# Shaping a nanobody against CaiE

The starting design was a 122-residue nanobody modelled against carnitine operon protein CaiE from Sedimentisphaera, which it met with both its framework and its binding loops (CDRs).

Target sequence: MIHKGPYGREPEIAQSAFVHPSAVIIGNVKIGENVFVGPNASLRADESQSTITVGNNSNIQDNVVMHCLENSSVDVGENCTLGHNVILHAPCKTGTHCSIGFGSILFNCTVGSKVVIKHNCSIDNIEIGSNNLVDSGMIIGGEKDIYKIRELDVKNREFAEDVLKCCLDLAKRYKKIEAEIQSKYQ

Starting nanobody: QVQLQESGGGLVQAGGSLRLSCAASGNTSNIYFTGWYRQAPGKEREFVASIRSDGTIDYADSVKGRFTISRDNAKNTVYLQMNSLKPEDTAVYYCAVLVRSSDGDRPAYVYWGQGTQVTVSS

This is the structural model for those sequences.
């Protein structure tokens, strides 16, 4: 279900993007080329001067939630993977080639490029530079927790890129059958 | 690029004092946060104290009132004055700085010192 928000802003979705019929996109949401938006994802930029942007080739998996406060944004760069049940709440920004693991929560943070945040992390009130890794289960609530951030290793970088490649291929396959899927949901 | 050198650690009796120094060199103009952390054997590294470029200071509850962080901008050095030391303060003390990138995304880079040992005997 895709519709304008209460402040009159409409979603802008690139033609090559696939949005599953069960996903909800409301308000000032910009979806780039070749993006996959999975089942039951909820992207809602419905407050005054709020924005959600998802860069080209990124994938937004099942039950991902994005929401903004007034005068704030969630910005997801190109070639990112947001795993199942990820929550991004504004203000929140990622660079490119990031991988965010299942159930992780990002709020009030800026994340550089080539950052891997593994599963069930809580990331709040911090800037994380490029080429870093946060292991599963970490709670980072500010600069006092910077010792929990470590340099991204080759294995985790390659795994994240493999997942990105697989998800991009799957998005293209869904796009080829989009009309058939939509006709059955009517 | 930033390099950090800690100094001032050593052996001291309980109730005594030490002053740690964290001297920064290299491209120090974009440092916006300097923090002290400590790690006792077999324990996770923990936050001790911090000072931001705007002068904001924070302390862990366990050291409030006993430790004081200060900065000498001319020397690019941050100090940790540790008074009323307890055996529980025994640890390797590390300084870290956050450096703001000059690009448009503002990602922070973390640089760590090598650590200095503080041992408080009872």
């Amino acid at each position: 279900m895709i519709h304008k928000g209460p402040y009159g802003r409409e979603p802008e979705i690139a033609q090559s993007a696939f949005v599953h019929p069960s996903a909800v996109i409301i308000g000032n949401v910009k979806i780039g080329e070749n993006v996959f938006v999975g089942p039951n994802a909820s992207l809602r930029a419905d407050e005054s001067q709020s924005t959600i942007t998802v860069g080209n080739n990124s994938n937004i998996q099942d039950n991902v939630v994005m929401h903004c406060l007034e005068n704030s944004s969630v910005d997801v760069g190109e070639n990112c993977t947001l795993g199942h049940n990820v929550i991004l709440h504004a203000p929140c920004k990622t660079g490119t080639h990031c991988s965010i693991g299942f159930g992780s929560i990002l709020f009030n943070c800026t994340v550089g490029s080539k950052v891997v945040i593994k599963h069930n992390c809580s990331i709040d009130n911090i800037e994380i530079g490029s080429n870093n890794l946060v292991d599963s289960g970490m709670i980072i609530g500010g600069e006092k927790d910077i010792y929990k951030i470590r340099e991204l290793d080759v294995k985790n970088r390659e795994f994240a890129e493999d997942v990105l490649k697989c998800c991009l291929d799957l998005a293209k396959r869904y796009k080829k059958i989009e009309a058939e899927i939509q006709s059955k949901y009517q | 690029q930033v390099q950090l050198q800690e100094s001032g650690g050593g052996l001291v009796q309980a109730g005594g004092s030490l002053r740690l120094s964290c001297a920064a060199s290299g491209n120090t103009s974009n440092i916006y946060f300097t923090g002290w952390y400590r790690q006792a054997p077999g324990k996770e590294r923990e936050f001790v104290a911090s000072i931001r470029s705007d002068g904001t200071i924070d302390y862990a509850d366990s050291v409030k009132g006993r430790f004081t962080i200060s900065r000498d901008n001319a020397k690019n050095t941050v100090y940790l004055q540790m008074n009323s030391l307890k055996p529980e303060d025994t640890a390797v003390y590390y300084c870290a700085v956050l450096v703001r990138s000059s690009d448009g995304d503002r990602p922070a880079y973390v640089y760590w010192g090598q650590g200095t040992q503080v041992t408080v005997s009872s």

Numbering is sequential along each chain and follows no antibody scheme. The binder's Phe33, Tyr37, Arg45, Phe47, Leu98, Val110 and Trp112 gathered around target Glu143, Lys144, Ile146 and Tyr147. Binder Arg52 and Arg100 formed salt bridges with target Glu143 and Glu127, respectively. In CDR3, Pro107 rested against target Gly112, and Ala108 shared a backbone hydrogen bond with target Gly129.

Each mutant was made from the best design so far, called the template. All structures and binding effects here were computed, and only experiments could confirm them.

## 1. G104P + V110T

G104P + V110T was predicted to be equivalent to the template and was not kept. Binder position 104 only grazed target Lys93 as either glycine or proline. The more polar Thr110 lost most of valine's contact with target Ile146, while binder Tyr32 gained a hydrogen bond to target Glu127. These changes may have offset each other.

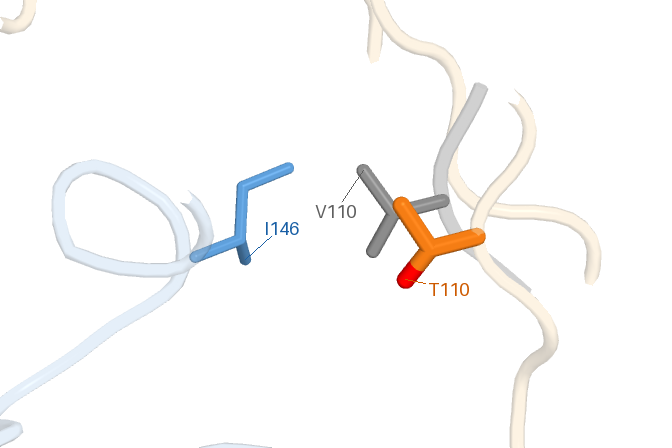
V110T is shown with the old side chain in gray, the new one in orange and target Ile146 in blue. Each close-up shows one of several predicted models, with close polar atoms joined by dashes; the discussion ignores those that don't recur across predictions.

## 2. A108P

The computed effect of A108P on binding was unfavorable. Proline kept alanine's contact with target Glu127 but lost the backbone hydrogen bond to Gly129. Proline has no amide hydrogen and restricts the backbone, so it may have forced an awkward shape on CDR3.

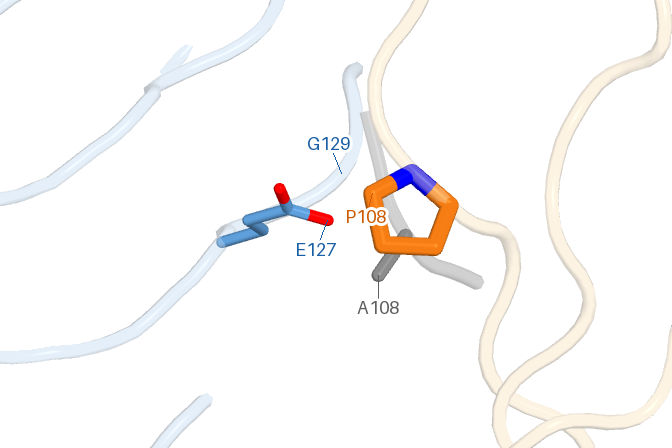
A108P is shown beside target Glu127 and Gly129.

## 3. A108G

When A108G was introduced, the modelled complex was about as tight as before, and the template stayed. Gly108 only brushed target Gly129, giving up both the hydrogen bond and the contact with Glu127. Losing that bond was therefore probably not enough to explain the proline result.

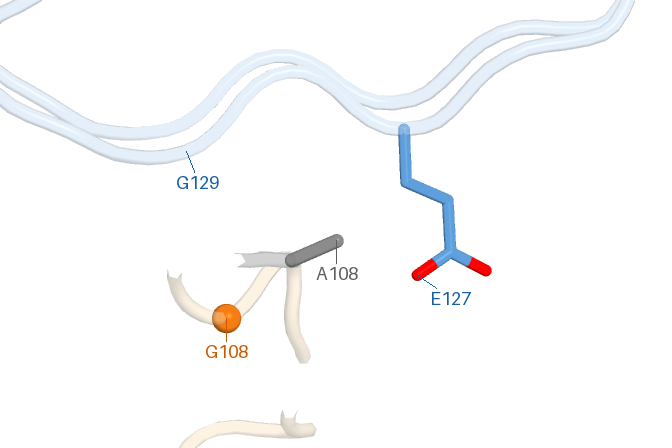
A108G is shown beside target Glu127 and Gly129.

## 4. F33L

F33L, compared with the template, was predicted to reduce affinity sharply. Phe33 in CDR1 had lain against target Glu143. The mutant could not be placed reliably on the target, so its contacts were unknown, but branched leucine may have been a poor replacement for a flat ring.

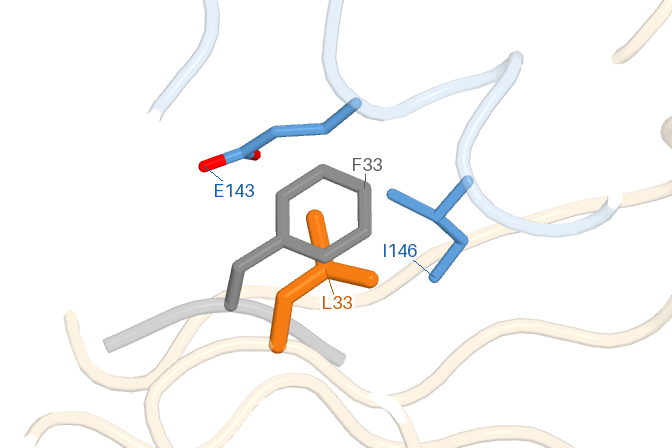
F33L is shown with target Glu143 and Ile146.

## 5. D105N

For the D105N mutant, predicted affinity held steady, and the substitution was not adopted. Binder Asp105 had no consistent partner, and asparagine merely skimmed target Lys93. The negative charge seemed to matter little in this template.

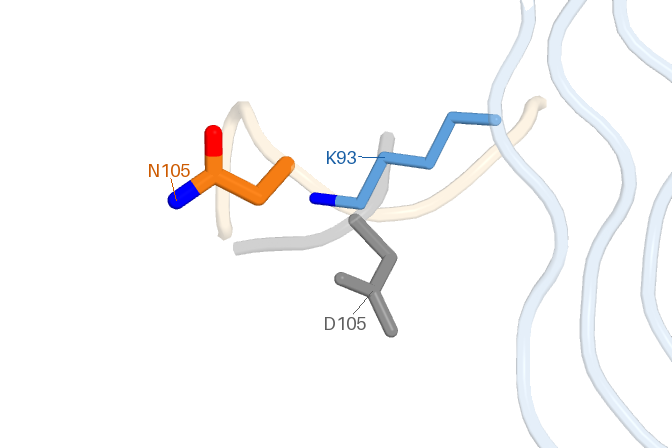
D105N is shown near target Lys93.

## 6. D103G

By the model's reckoning, D103G bound about as well as the template, which was retained. Neither residue at this CDR3 position made lasting contact with the target, which probably explains why the side chain was dispensable.

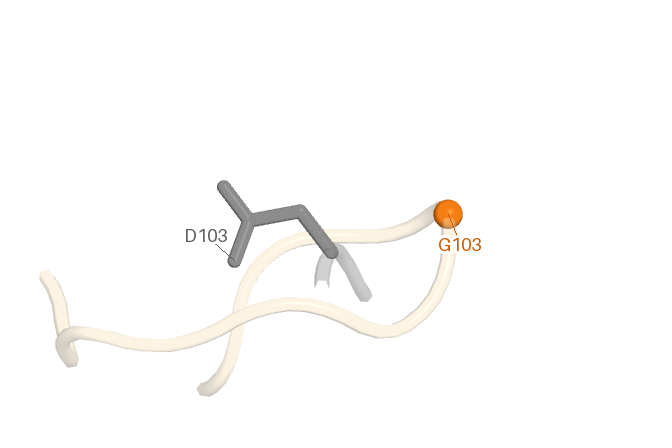
D103G is shown with the old binder laid onto the new pose and no target residue close enough to draw.

## 7. R100F + A108Y

R100F + A108Y was predicted to be far weaker than the template. The pair removed the arginine that had bridged to target Glu127 and put a bulky ring where alanine had met Glu127 and Gly129. No dependable binding arrangement emerged. Lost charge pairing and crowding were both plausible causes, but they could not be separated.

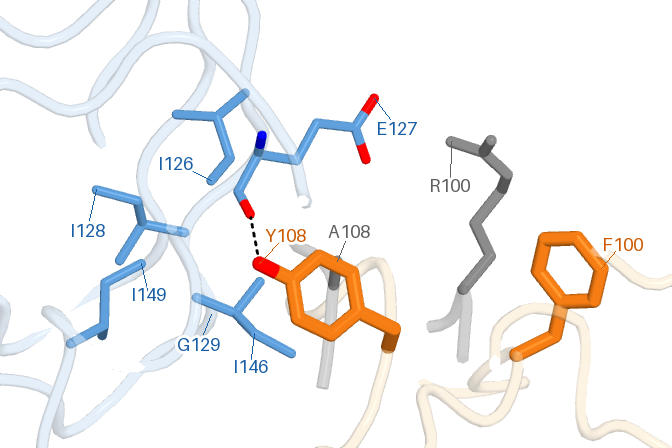
R100F + A108Y is shown with target Ile126, Glu127, Ile128, Gly129, Ile146 and Ile149.

## 8. F33Y + S53R

The computed effect of F33Y + S53R was favorable, and this mutant became the template. Tyr33 lay against target Glu143 as phenylalanine had, preserving the aromatic ring. Position 53 in CDR2 had no settled target contact as either serine or arginine. These contacts did not explain the gain, and neither substitution could be credited alone.

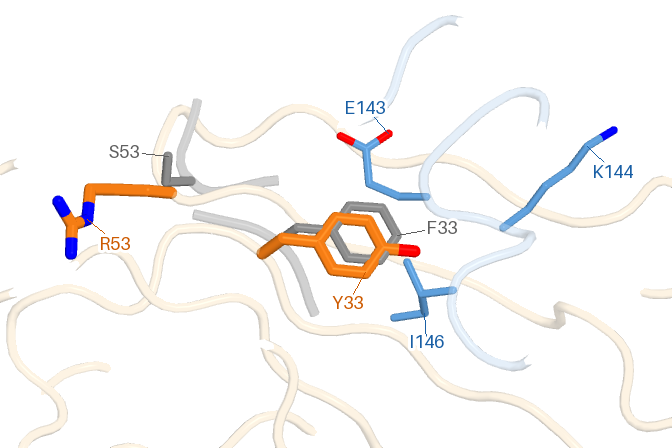
F33Y + S53R is shown with target Glu143, Lys144 and Ile146.

## 9. P107R

When P107R was introduced, the modelled complex was much weaker. In the new template, binder Pro107 nestled against target Thr110, Val111, Gly112, Glu127, Ile128 and Gly129, where strands run into loops. Arginine made only glancing contact with target Ser113 and Ser130. A long, charged side chain apparently could not occupy the compact ring's seat.

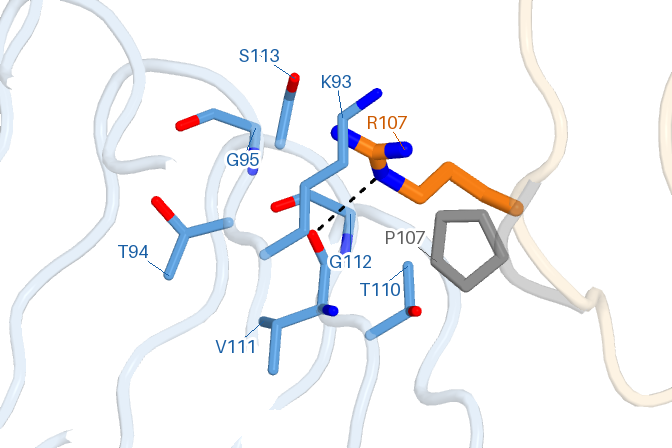
P107R is shown with target Lys93, Thr94, Gly95, Thr110, Val111, Gly112 and Ser113.

## 10. V110I

V110I, compared with the template, was predicted to enhance affinity and was carried forward. Binder Ile110 kept valine's contact with target Ile146 and also reached Ile149. Isoleucine is one carbon larger, which likely let it cover more of this hydrophobic patch.

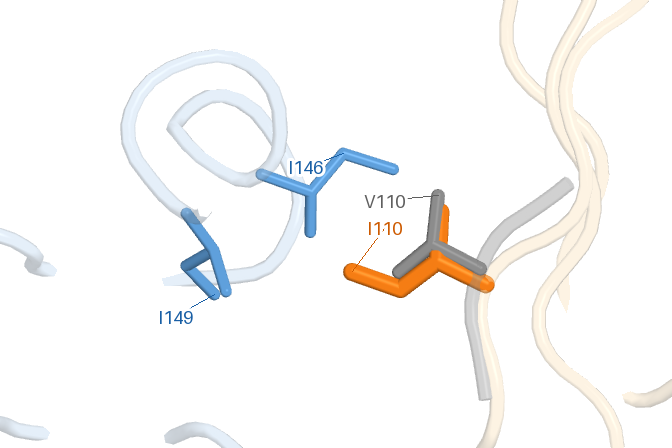
V110I is shown with target Ile146 and Ile149.

## 11. R106N

For the R106N mutant, predicted affinity improved greatly, making it the template. Binder Arg106 had only grazed target Thr110 and Glu127. Asparagine settled against target Gly129 and Ser130 and hydrogen bonded to the Ser130 backbone, suggesting that a short amide suited this loop.

Elsewhere, binder Tyr37 gained a hydrogen bond to the backbone of target Lys144, while binder Ala108 let go of Glu127 and Gly129. The benefit may thus have included a wider adjustment of the interface.

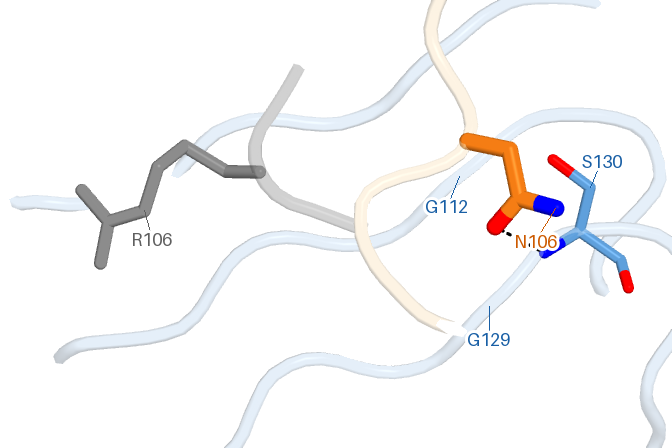
R106N is shown with target Gly112, Gly129 and Ser130, with the old binder laid onto the new pose.

## 12. Y33F + N106G

By the model's reckoning, Y33F + N106G was a far weaker binder than the template. Phe33 still met target Glu143, but Gly106 lost the hold on Gly129 and Ser130 and scarcely reached Glu127. Binder Tyr37 lost its bond to target Lys144, while binder Ala108 regained its bond to Gly129. The contacts pointed toward position 106, although removing the tyrosine hydroxyl could also have contributed.

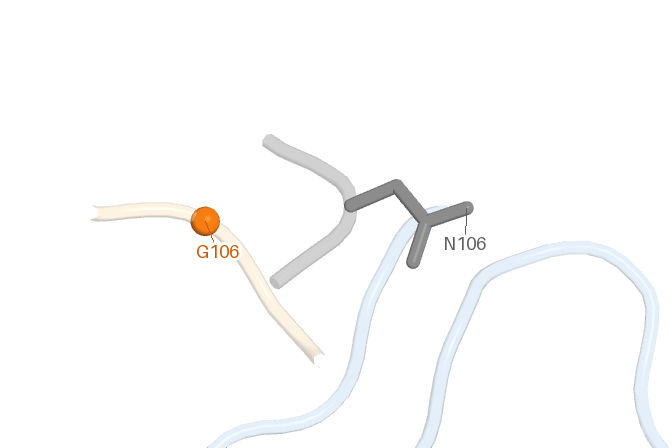
N106G is shown with the old binder laid onto the new pose and no target residue close enough to draw.

## 13. Y33F + P107N

Y33F + P107N was predicted to be weaker than the template. Phe33 again kept contact with target Glu143. Asn107 exchanged proline's broad footprint for contact and hydrogen bonds with target Ser130, while binder Asn106 lost its Gly129 contact and its bond to the Ser130 backbone. The bond from binder Tyr37 to target Lys144 also went. New hydrogen bonds seemingly came at the expense of existing ones, though neither substitution was tested alone.

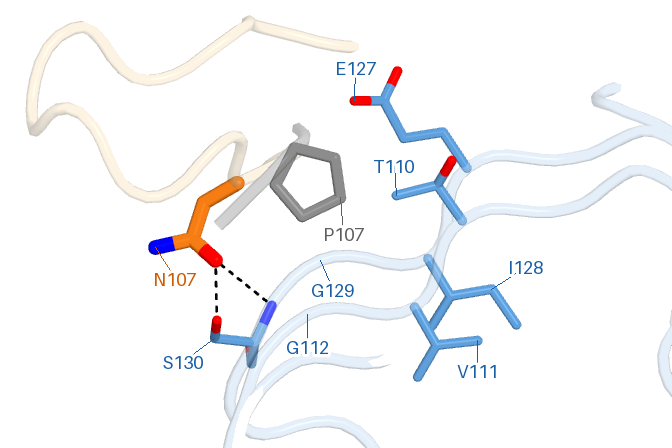
P107N is shown with target Thr110 to Gly112 and Glu127 to Ser130.

## 14. P107A

The computed effect of P107A was strongly unfavorable. Of proline's target partners, alanine kept only Gly129. Binder Asn106 and Tyr37 suffered the same losses as in the previous mutant, and the return of binder Ala108 to target Glu127 and Gly129 did not compensate. Proline probably both filled the surface and held neighboring residues in position.

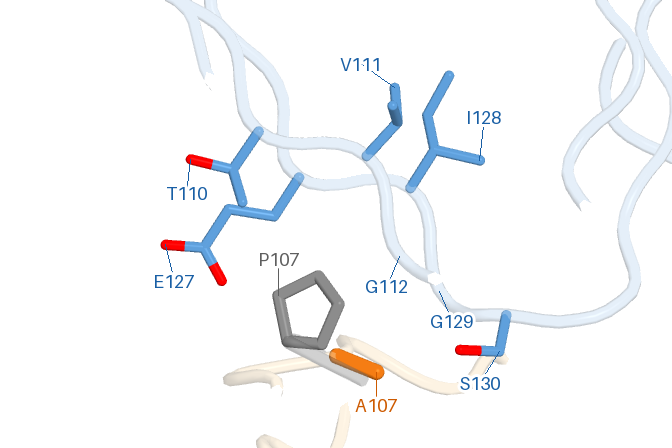
P107A is shown with target Thr110 to Gly112 and Glu127 to Ser130.

## 15. R100G + P107A

When R100G + P107A was introduced, the modelled complex was much weaker. Gly100 lost the salt bridge to target Glu127, and Ala107 only skimmed Gly129 and Ser130. Binder Tyr37, Asn106 and Ala108 changed contacts as they had with P107A, and binder Asp58 came against target Lys144. Because P107A alone had caused a large decline, the cost of losing Arg100 remained unclear.

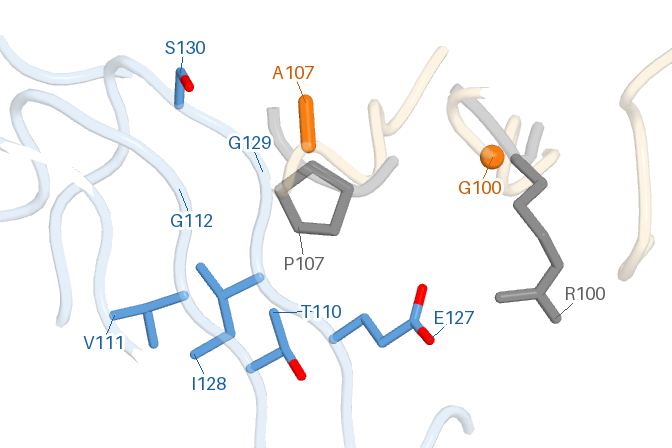
R100G + P107A is shown with target Thr110 to Gly112 and Glu127 to Ser130.

## The resulting design and the target's preferences

The best design carried F33Y + S53R + R106N + V110I. It had a confidently modelled interface and was predicted to bind far better than the starting nanobody.

Final nanobody: QVQLQESGGGLVQAGGSLRLSCAASGNTSNIYYTGWYRQAPGKEREFVASIRRDGTIDYADSVKGRFTISRDNAKNTVYLQMNSLKPEDTAVYYCAVLVRSSDGDNPAYIYWGQGTQVTVSS

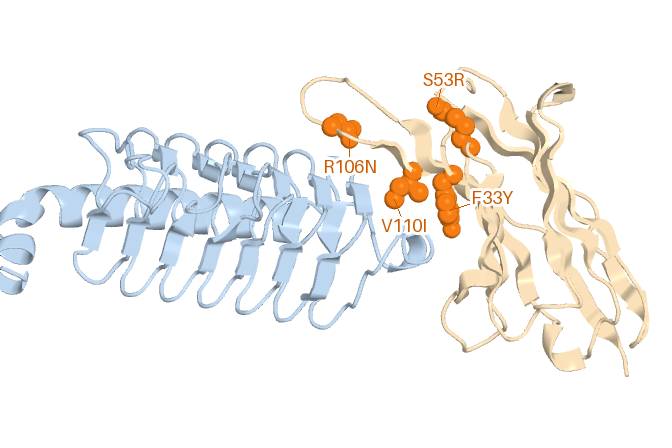
The final complex is shown with the target in pale blue, the binder in pale orange and the side chains that differ from the start as orange spheres.

Around target Glu143 to Ile149, the predictions favored an aromatic and hydrophobic binder face. Tyr37, Phe47, Leu98 and Trp112 supplied much of it, alongside Arg45 against target Tyr147 and Arg52 paired with Glu143, though none of these was varied. Isoleucine was preferred at binder position 110 and an aromatic ring at 33, where tyrosine's gain came only together with Arg53.

Along target Thr110 to Gly112 and Glu127 to Ser130, the predictions favored a rigid proline at binder position 107, preceded by an asparagine able to bond to the target backbone. Binder Tyr32 and Arg100 provided polar partners for target Glu127, although the arginine's contribution was never isolated. Binder positions 103 to 105 tolerated the early substitutions, but Asp105 ultimately touched target Gly95 and hydrogen bonded to Ser113, so that freedom may not carry over.

The predictions argued against leucine at binder position 33, proline at 108 and every replacement tried for Pro107, as well as the paired substitutions that removed Arg100 or Asn106.